Student: The target is the acetolactate synthase small subunit from Buchnera aphidicola subsp. Baizongia pistaciae.

Target sequence: MKHRILSILLENESGALSRVVGLFSQRGYNIESITVAPTEDLSISKITIQTFGDKKVIEQIGKQLHKLIDVLKVTEIEDEEHFKREIMLIKINNTYDQYRKVQDITNAFRGYIISATSNISIIQLSGTNKNLDTYIEIMKKLTNIIEISRSGIISIYKN

Starting minibinder: SDEELLRFIVKELKKYVAENPNMSKEELEEILRIIEKMIEKYGSSEEAEKAAEEVREAIKERQ

The two are predicted to dock like this:
Amino acid sequence: MKHRILSILLENESGALSRVVGLFSQRGYNIESITVAPTEDLSISKITIQTFGDKKVIEQIGKQLHKLIDVLKVTEIEDEEHFKREIMLIKINNTYDQYRKVQDITNAFRGYIISATSNISIIQLSGTNKNLDTYIEIMKKLTNIIEISRSGIISIYKN
Amino acid sequence: SDEELLRFIVKELKKYVAENPNMSKEELEEILRIIEKMIEKYGSSEEAEKAAEEVREAIKERQ
Repeated sequence: MKHRILSILLENESGALSRVVGLFSQRGYNIESITVAPTEDLSISKITIQTFGDKKVIEQIGKQLHKLIDVLKVTEIEDEEHFKREIMLIKINNTYDQYRKVQDITNAFRGYIISATSNISIIQLSGTNKNLDTYIEIMKKLTNIIEISRSGIISIYKN
Repeated sequence: SDEELLRFIVKELKKYVAENPNMSKEELEEILRIIEKMIEKYGSSEEAEKAAEEVREAIKERQ
């Protein structure tokens, strides 16, 4: 049992996404995150689902997904073959004295402060899940986090 | 102080790496890059250089 990621190519038809999500719901499978956006072919969308299960369960999900008329391809994402990324927006309450520190740490993580007021900063950061988690842990200890908004994982084949 | 901030960041990065033994080579390389960026910004320290070397060793173990 471990966290697993599926990539699903789907025709952009009404109800197609609902049928995919419905399959997970019917079987009681967890959706830890889900992202959906069109591919370079606007008639086709890519779904990335993070779930939890063993290999046998994931293979069963894949077989069931392939039975859906709108599903073109199902792939399990593996680190050796894919890059994975996520974007996060994080809102913090920082004191005036903390602003320079926040700016320097954010720049080191290749993030950007996209909005700042006297005591609120909003940061955009992209990276792997673990790099985002690392940033969050640092900010928890340095500042007061007001809100986190994470996109979910996207992936692309390395080759 | 700048020295205190560098020590804090390095400590947190080391802690996170230690707590996550399944980090990929790519993820560890990003941690190393962050440490090196902080050293560039705030100057080197023995602690920061040791942390960078420890992360370099972890990267080698992924090969």

All structures and binding effects here are computed predictions, with no experiments behind them.

The first step is p.Glu30Gln + p.Lys41Asp, in the binder's second helix. Glu30 forms a salt bridge with target Arg110 and touches target Asn131, while Lys41 pairs with target Asp104. What happens?

Tutor: The variant ranks far lower, so the starting design remains the current lead. It has no reliable placement on the target. Putting an acid opposite Asp104 probably turns attraction into repulsion, though removing Glu30's charge could also matter.

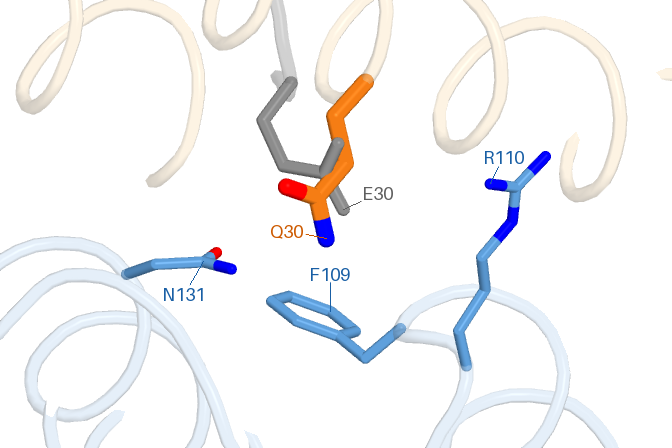
Binder p.Glu30Gln near target Phe109, Arg110 and Asn131, with the old side chain gray, the new one orange and target residues blue. Dashes in these pictures mark polar contacts in a single prediction; only those that persist from model to model count as bonds in the text.

Student: What about p.Ile9Val in the first helix? Ile9 rests against target Ile105 and Ile138.

Tutor: It scores slightly above the start and becomes the current lead. Val9 keeps the Ile105 contact and loses Ile138. A smaller hydrophobic side chain may fit more comfortably, but the contacts don't explain the gain.

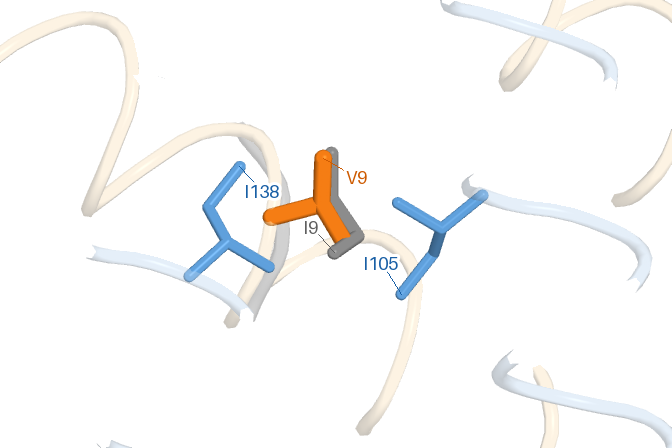
Binder p.Ile9Val with target Ile105 and Ile138.

Student: Next is p.Lys37Gln + p.Ser45Asp. Lys37, in the second helix, touches target Ala108, and loop residue Ser45 has no lasting partner.

Tutor: The pair is inferior by the score. Gln37 still touches Ala108 and Asp45 stays free, while binder Leu13 loses target Ile138. Both substitutions make the binder more negative, but neither one's own contacts explain the decline.

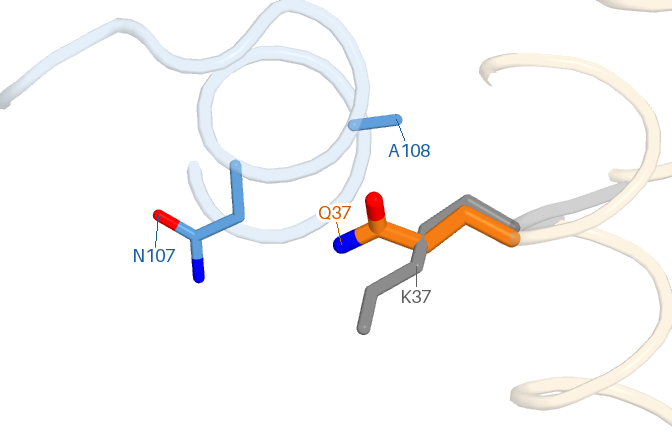
Binder p.Lys37Gln beside target Asn107 and Ala108.

Student: How does p.Ile31Ser fare? This second-helix isoleucine only grazes target Asn131 and Thr134.

Tutor: The modelled interaction gets much weaker. Ser31 makes no persistent contact, and binder Glu12 loses its salt bridge to target Lys141. Isoleucine may support the arrangement of the binder's helices in a way that small, polar serine cannot.

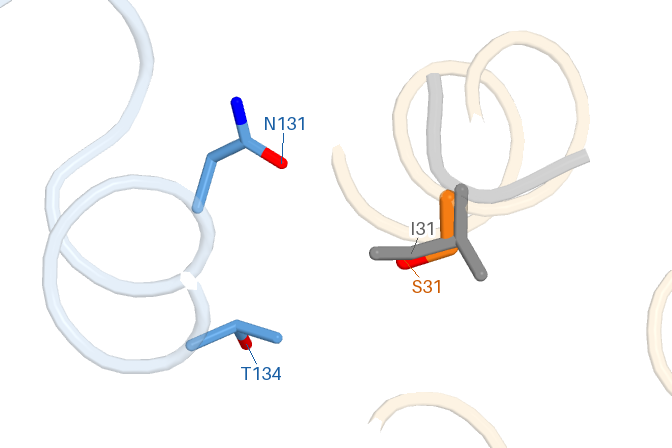
Binder p.Ile31Ser near target Asn131 and Thr134.

Student: And p.Asn20Asp + p.Tyr42Phe? Asn20 sits in a loop without a regular partner. Tyr42, in the second helix, lies against target Asp104 and hydrogen-bonds to it.

Tutor: This ranks lower than the current lead. The binder shifts, with Asp20 pairing with target Lys130 but also nearing the negative target Asp79. Phe42 touches target Lys101, Asp104 and Ile105, yet lacks the hydroxyl for the hydrogen bond. Either that loss or the repulsion could be responsible.

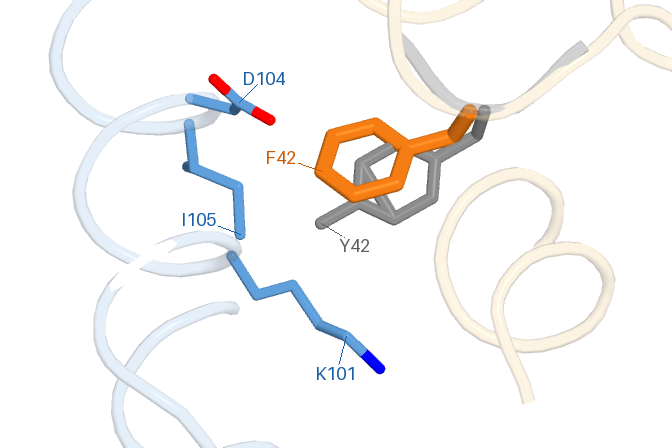
Binder p.Tyr42Phe with target Lys101, Asp104 and Ile105, the old binder overlaid on the new pose.

Student: Then comes p.Val9Ile + p.Ser45Asp. Val9 touches target Ile105, and Ser45 has no stable contact.

Tutor: The combination is predicted to be harmful, so Val9 stays. Ile9 regains target Ile138, while Asp45 again finds no partner. Undoing the earlier small gain probably contributes, and Asp45 may have its own cost, since both variants carrying it rank lower.

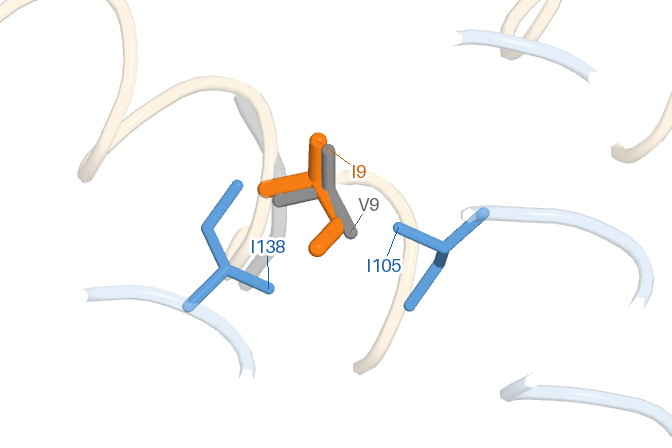
Binder p.Val9Ile beside target Ile105 and Ile138.

Student: What of p.Ile34Val + p.Met38Lys? Both original residues meet target Ala108 from the second helix, and Ile34 also meets target Phe109.

Tutor: That scores far below the current lead, with no dependable bound arrangement. Shortening one hydrophobic side chain and charging another probably spoils the fit to this nonpolar patch, though their effects can't be separated.

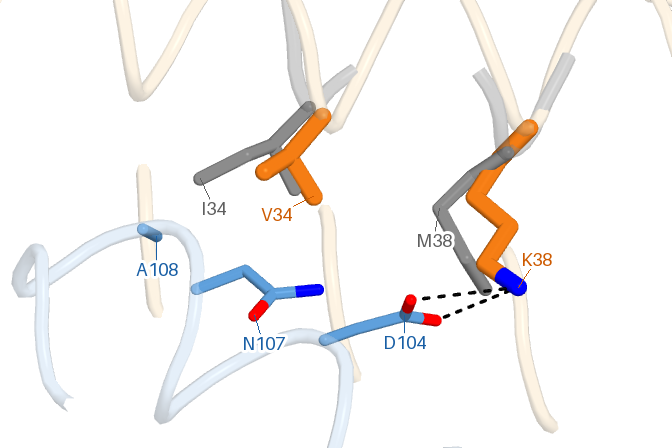
Binder p.Ile34Val + p.Met38Lys near target Asp104, Asn107 and Ala108, the old binder overlaid on the new pose.

Student: Nearby is p.Arg33Tyr + p.Ile34Leu. Arg33 hydrogen-bonds to the backbone of target Ala108 and lies against target Arg110 despite their like charges. Ile34 covers Ala108 and Phe109.

Tutor: It is far inferior by the score, and the binder's position becomes uncertain. Tyrosine may be unable to replace arginine's backbone bond, or leucine's different branching may suit the patch poorly.

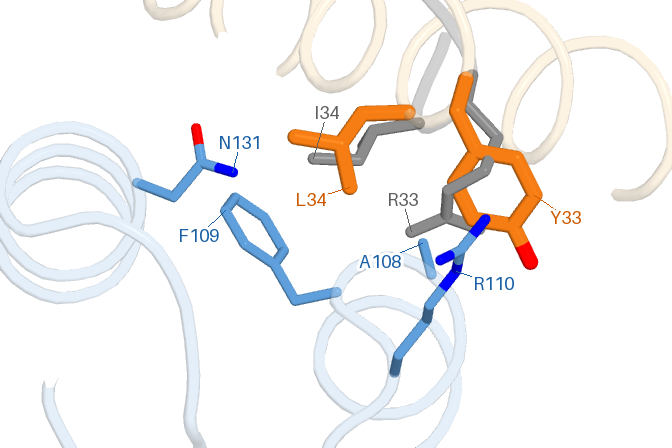
Binder p.Arg33Tyr + p.Ile34Leu with target Ala108, Phe109, Arg110 and Asn131.

Student: Now p.Glu12Val + p.Asn22Asp + p.Glu27Asp. First-helix Glu12 touches target Ile138 and pairs with Lys141. Loop residue Asn22 brushes target Lys130, while second-helix Glu27 touches that lysine and hydrogen-bonds to target Thr128.

Tutor: Together they are predicted to be harmless but no improvement, so the current lead stands. Val12 meets target Glu137 and Ile138, Asp22 forms a salt bridge with Lys130, and Asp27 keeps the Thr128 bond. The new bridge may offset the lost one.

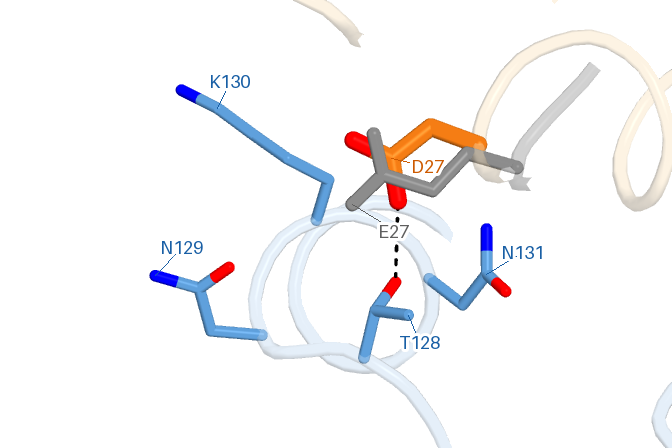
Binder p.Glu27Asp near target Thr128, Asn129, Lys130 and Asn131.

Student: What does p.Glu12Val do alone, replacing that partner of target Ile138 and Lys141?

Tutor: It ranks far lower, without a trustworthy pose. Losing the Lys141 salt bridge may be costly when nothing compensates, which suggests that Asp22, Asp27 or both supply that compensation in the previous step.

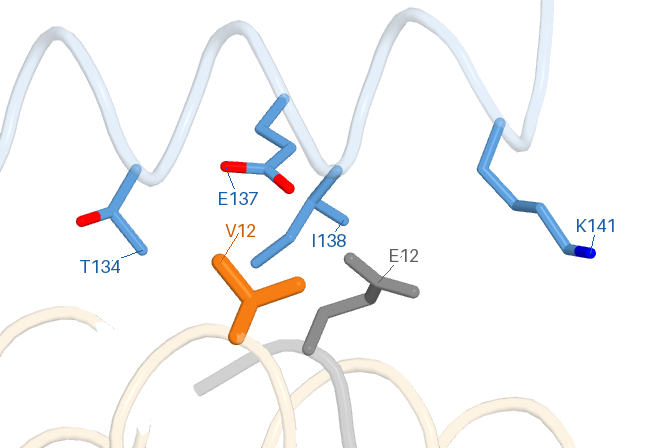
Binder p.Glu12Val with target Thr134, Glu137, Ile138 and Lys141.

Student: Consider p.Glu27Trp + p.Tyr42Lys. Glu27 contacts target Thr128 and Lys130, and Tyr42 bonds to target Asp104.

Tutor: The modelled interaction becomes far weaker, and no clear docking emerges. Bulky tryptophan may crowd a polar site, and lysine, although opposite in charge to Asp104, lacks tyrosine's ring. Either could be the cause.

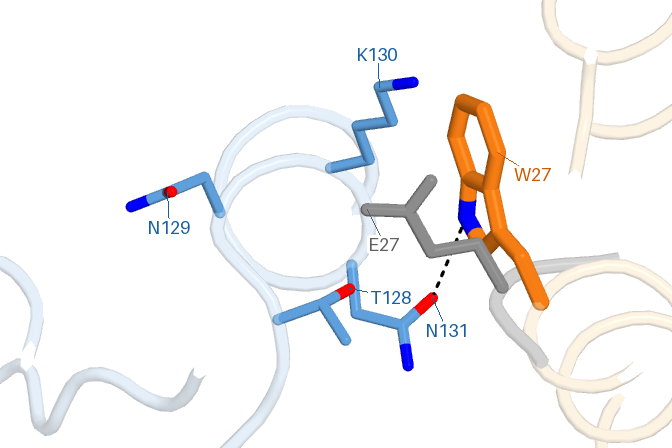
Binder p.Glu27Trp beside target Thr128, Asn129, Lys130 and Asn131.

Student: What if p.Arg33Asp reverses the charge beside target Arg110, where Arg33 bonds to the target's Ala108 backbone?

Tutor: It scores below the current lead. Asp33 does form a salt bridge with Arg110, but the backbone bond disappears, as does binder Glu27's bond to target Thr128. Arginine's reach and hydrogen bonding seem to outweigh its unfavorable charge.

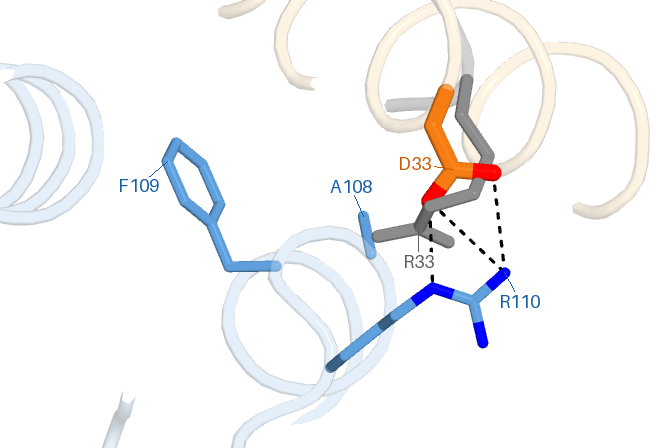
Binder p.Arg33Asp with target Ala108, Phe109 and Arg110.

Student: Another reversal is p.Lys41Glu. Lys41 pairs with target Asp104 but sits near the positive target Arg100.

Tutor: This is predicted to be very harmful, leaving no credible pose. Pairing with Asp104 probably matters more than avoiding Arg100. That also fits the first step, which includes an acid here.

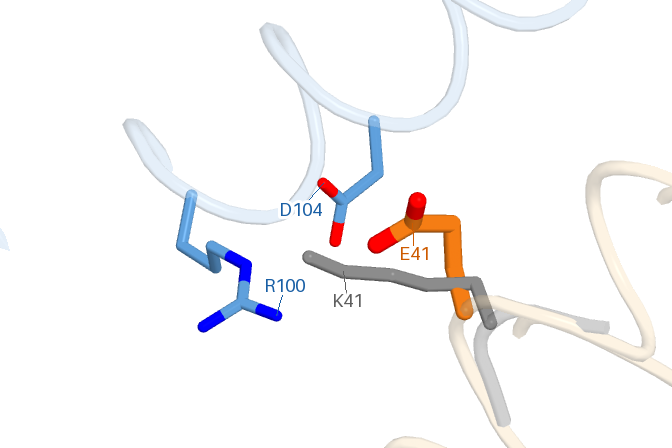
Binder p.Lys41Glu near target Arg100 and Asp104.

Student: And p.Arg33Gln, putting a neutral residue where arginine meets target Ala108 and Arg110?

Tutor: It is far inferior by the score. Gln33 hydrogen-bonds to Arg110, but the Ala108 backbone bond is again missing. Glutamine may fare worse than aspartate because it has no salt bridge to soften that loss.

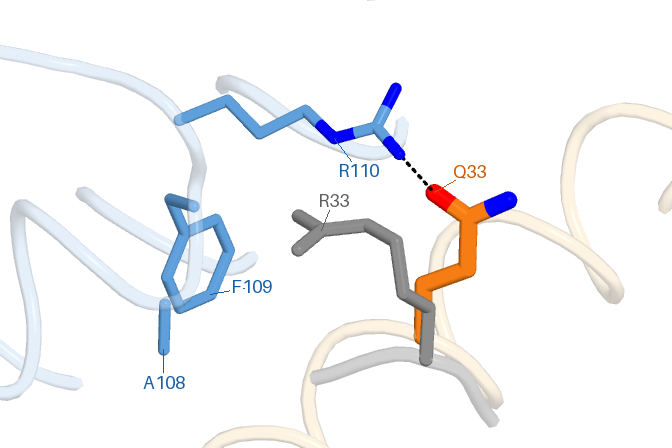
Binder p.Arg33Gln beside target Ala108, Phe109 and Arg110.

Student: Next, p.Glu26Val + p.Glu30Ser + p.Lys37Tyr, along the second helix. Glu26 touches target Phe83 and pairs with target Arg85, Glu30 touches target Asn131, and Lys37 meets target Ala108.

Tutor: The trio ranks far lower. Ser30 bonds to Asn131 and Tyr37 spreads over target Asp104, Asn107 and Ala108, but Val26 scarcely reaches Phe83 or Arg85. Binder Glu12 also loses target Lys141. The lost salt bridges may outweigh the gains, though no single substitution can be blamed.

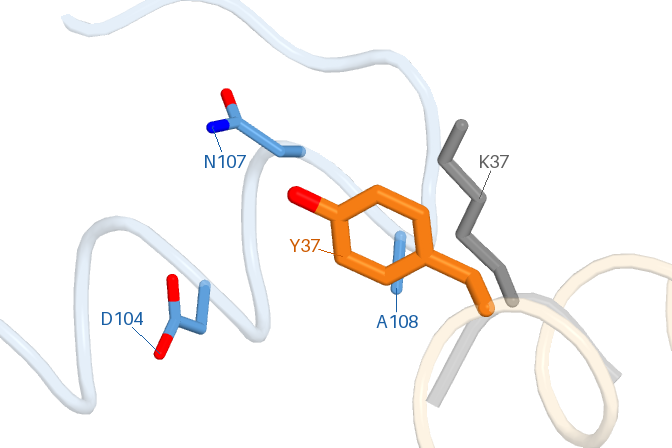
Binder p.Lys37Tyr with target Asp104, Asn107 and Ala108.

Student: How about p.Phe8Ser + p.Glu12Asp in the first helix? Phe8 lies against target Ile138, Lys141 and Leu142, and Glu12 shares the first two.

Tutor: The result scores far below the current lead, with its placement unresolved. Serine probably gives up the ring's hydrophobic coverage, and the shorter aspartate may struggle to reach Lys141.

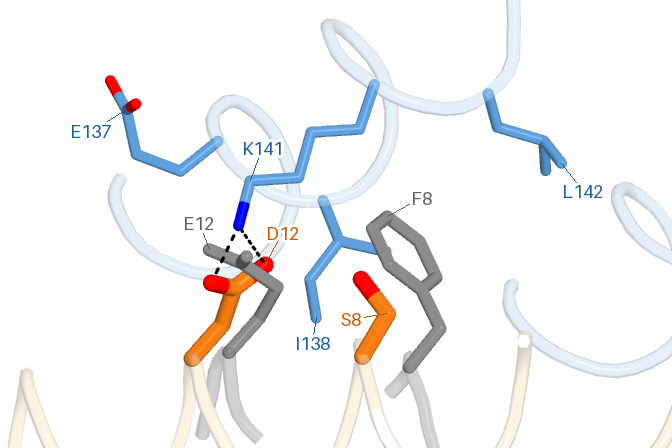
Binder p.Phe8Ser + p.Glu12Asp near target Glu137, Ile138, Lys141 and Leu142.

Student: Then p.Glu12Leu + p.Tyr16Gln, on the same helix. Glu12 contacts target Ile138 and Lys141. Tyr16 touches target Lys130, Asp133 and Thr134, hydrogen-bonding to Asp133.

Tutor: The modelled interaction gets stronger, and this becomes the current lead. The binder shifts: Leu12 rests on target Thr134 and Glu137, while Gln16 keeps Lys130 and hydrogen-bonds to target Asn131 and Thr134. Binder Lys15 also escapes the like charge of Lys141. This new fit plausibly repays the lost salt bridge, with credit going to the pair.

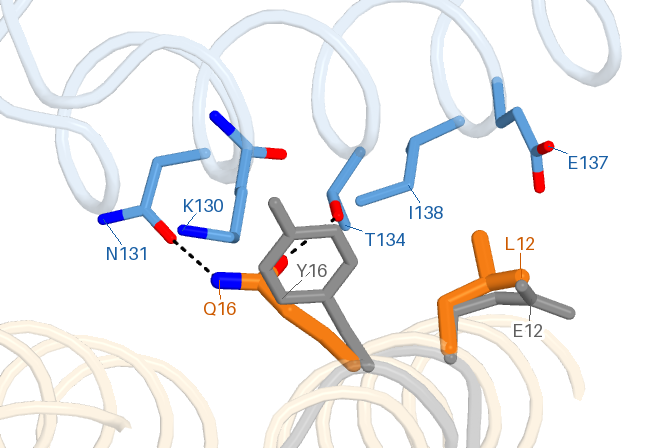
Binder p.Glu12Leu + p.Tyr16Gln with target Lys130, Asn131, Thr134, Glu137 and Ile138, the old binder overlaid on the new pose.

Student: What follows from p.Met23Asp + p.Glu26Leu + p.Glu30Tyr? Loop residue Met23 skims target Asp79 and Lys130, Glu26 contacts target Phe83 and Arg85, and Glu30 pairs with target Arg110.

Tutor: The variant is slightly superior by the score, so all three enter the current lead. Asp23 has no steady partner, Leu26 keeps Phe83, and Tyr30 lies against target Phe109 and Asn131, bonding to the Phe109 backbone. Binder Glu27 takes over the Arg85 salt bridge. That handover and tyrosine's contacts may make up for the two glutamates.

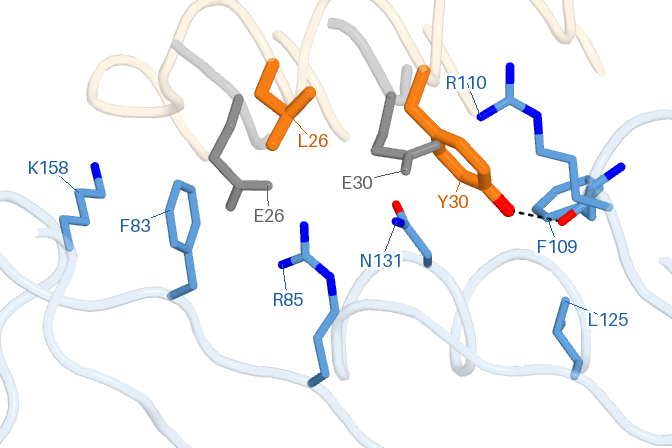
Binder p.Glu26Leu + p.Glu30Tyr among target Phe83, Arg85, Phe109, Arg110, Leu125, Asn131 and Lys158.

Student: And p.Phe8Thr + p.Leu12Asn? Phe8 now touches target Ile138 and Lys141, and Leu12 touches target Thr134.

Tutor: It ranks about level with the current lead and isn't kept. Thr8 retains Lys141, Asn12 meets Ile138, and binder Val9 regains target Ile105. Redistributed packing may make the ring dispensable in this setting.

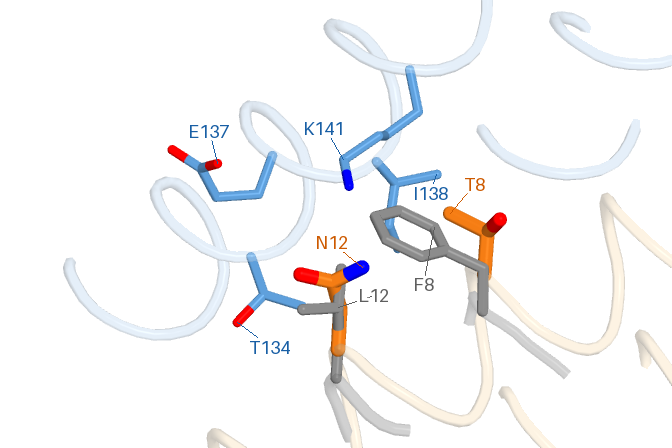
Binder p.Phe8Thr + p.Leu12Asn near target Thr134, Glu137, Ile138 and Lys141.

Student: Which design ranks highest overall?

Tutor: The one carrying p.Ile9Val + p.Glu12Leu + p.Tyr16Gln + p.Met23Asp + p.Glu26Leu + p.Glu30Tyr. It scores far above the start, and its interface is predicted with confidence.

Final sequence: SDEELLRFVVKLLKKQVAENPNDSKLELEYILRIIEKMIEKYGSSEEAEKAAEEVREAIKERQ

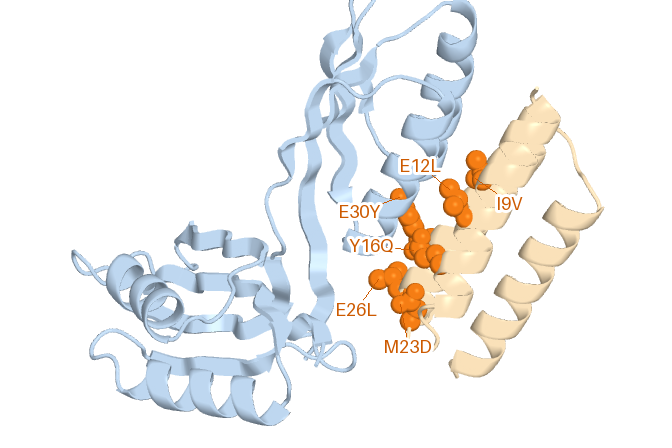
The final complex, with the target pale blue, the binder pale orange and side chains that differ from the start as orange spheres.

Student: What does this target want from a binder?

Tutor: The predictions favor hydrophobic packing bordered by well-placed hydrogen bonds. On the binder's first helix, Leu5 meets target Lys101 and Leu142, and Phe8 and Val9 cover target Ile138. Nonpolar Leu12 works together with Gln16, whose amide bonds to target Asn131 and Thr134.

On the second helix, they favor Leu26 against target Phe83, with Tyr30, Ile34 and Met38 over the patch formed by target Ile105, Ala108 and Phe109. The long hydrogen-bond donors Tyr30 and Arg33 reach the target's backbone, acidic Glu27 pairs with target Arg85, and Lys41 and Tyr42 engage target Asp104.

In the binder, they disfavor an acid at position 41, serine at 31, aspartate or glutamine at 33, and valine at 12 without compensating changes. Altering Ile34, Met38 or Tyr42 also looks risky, though that evidence comes only from combined substitutions.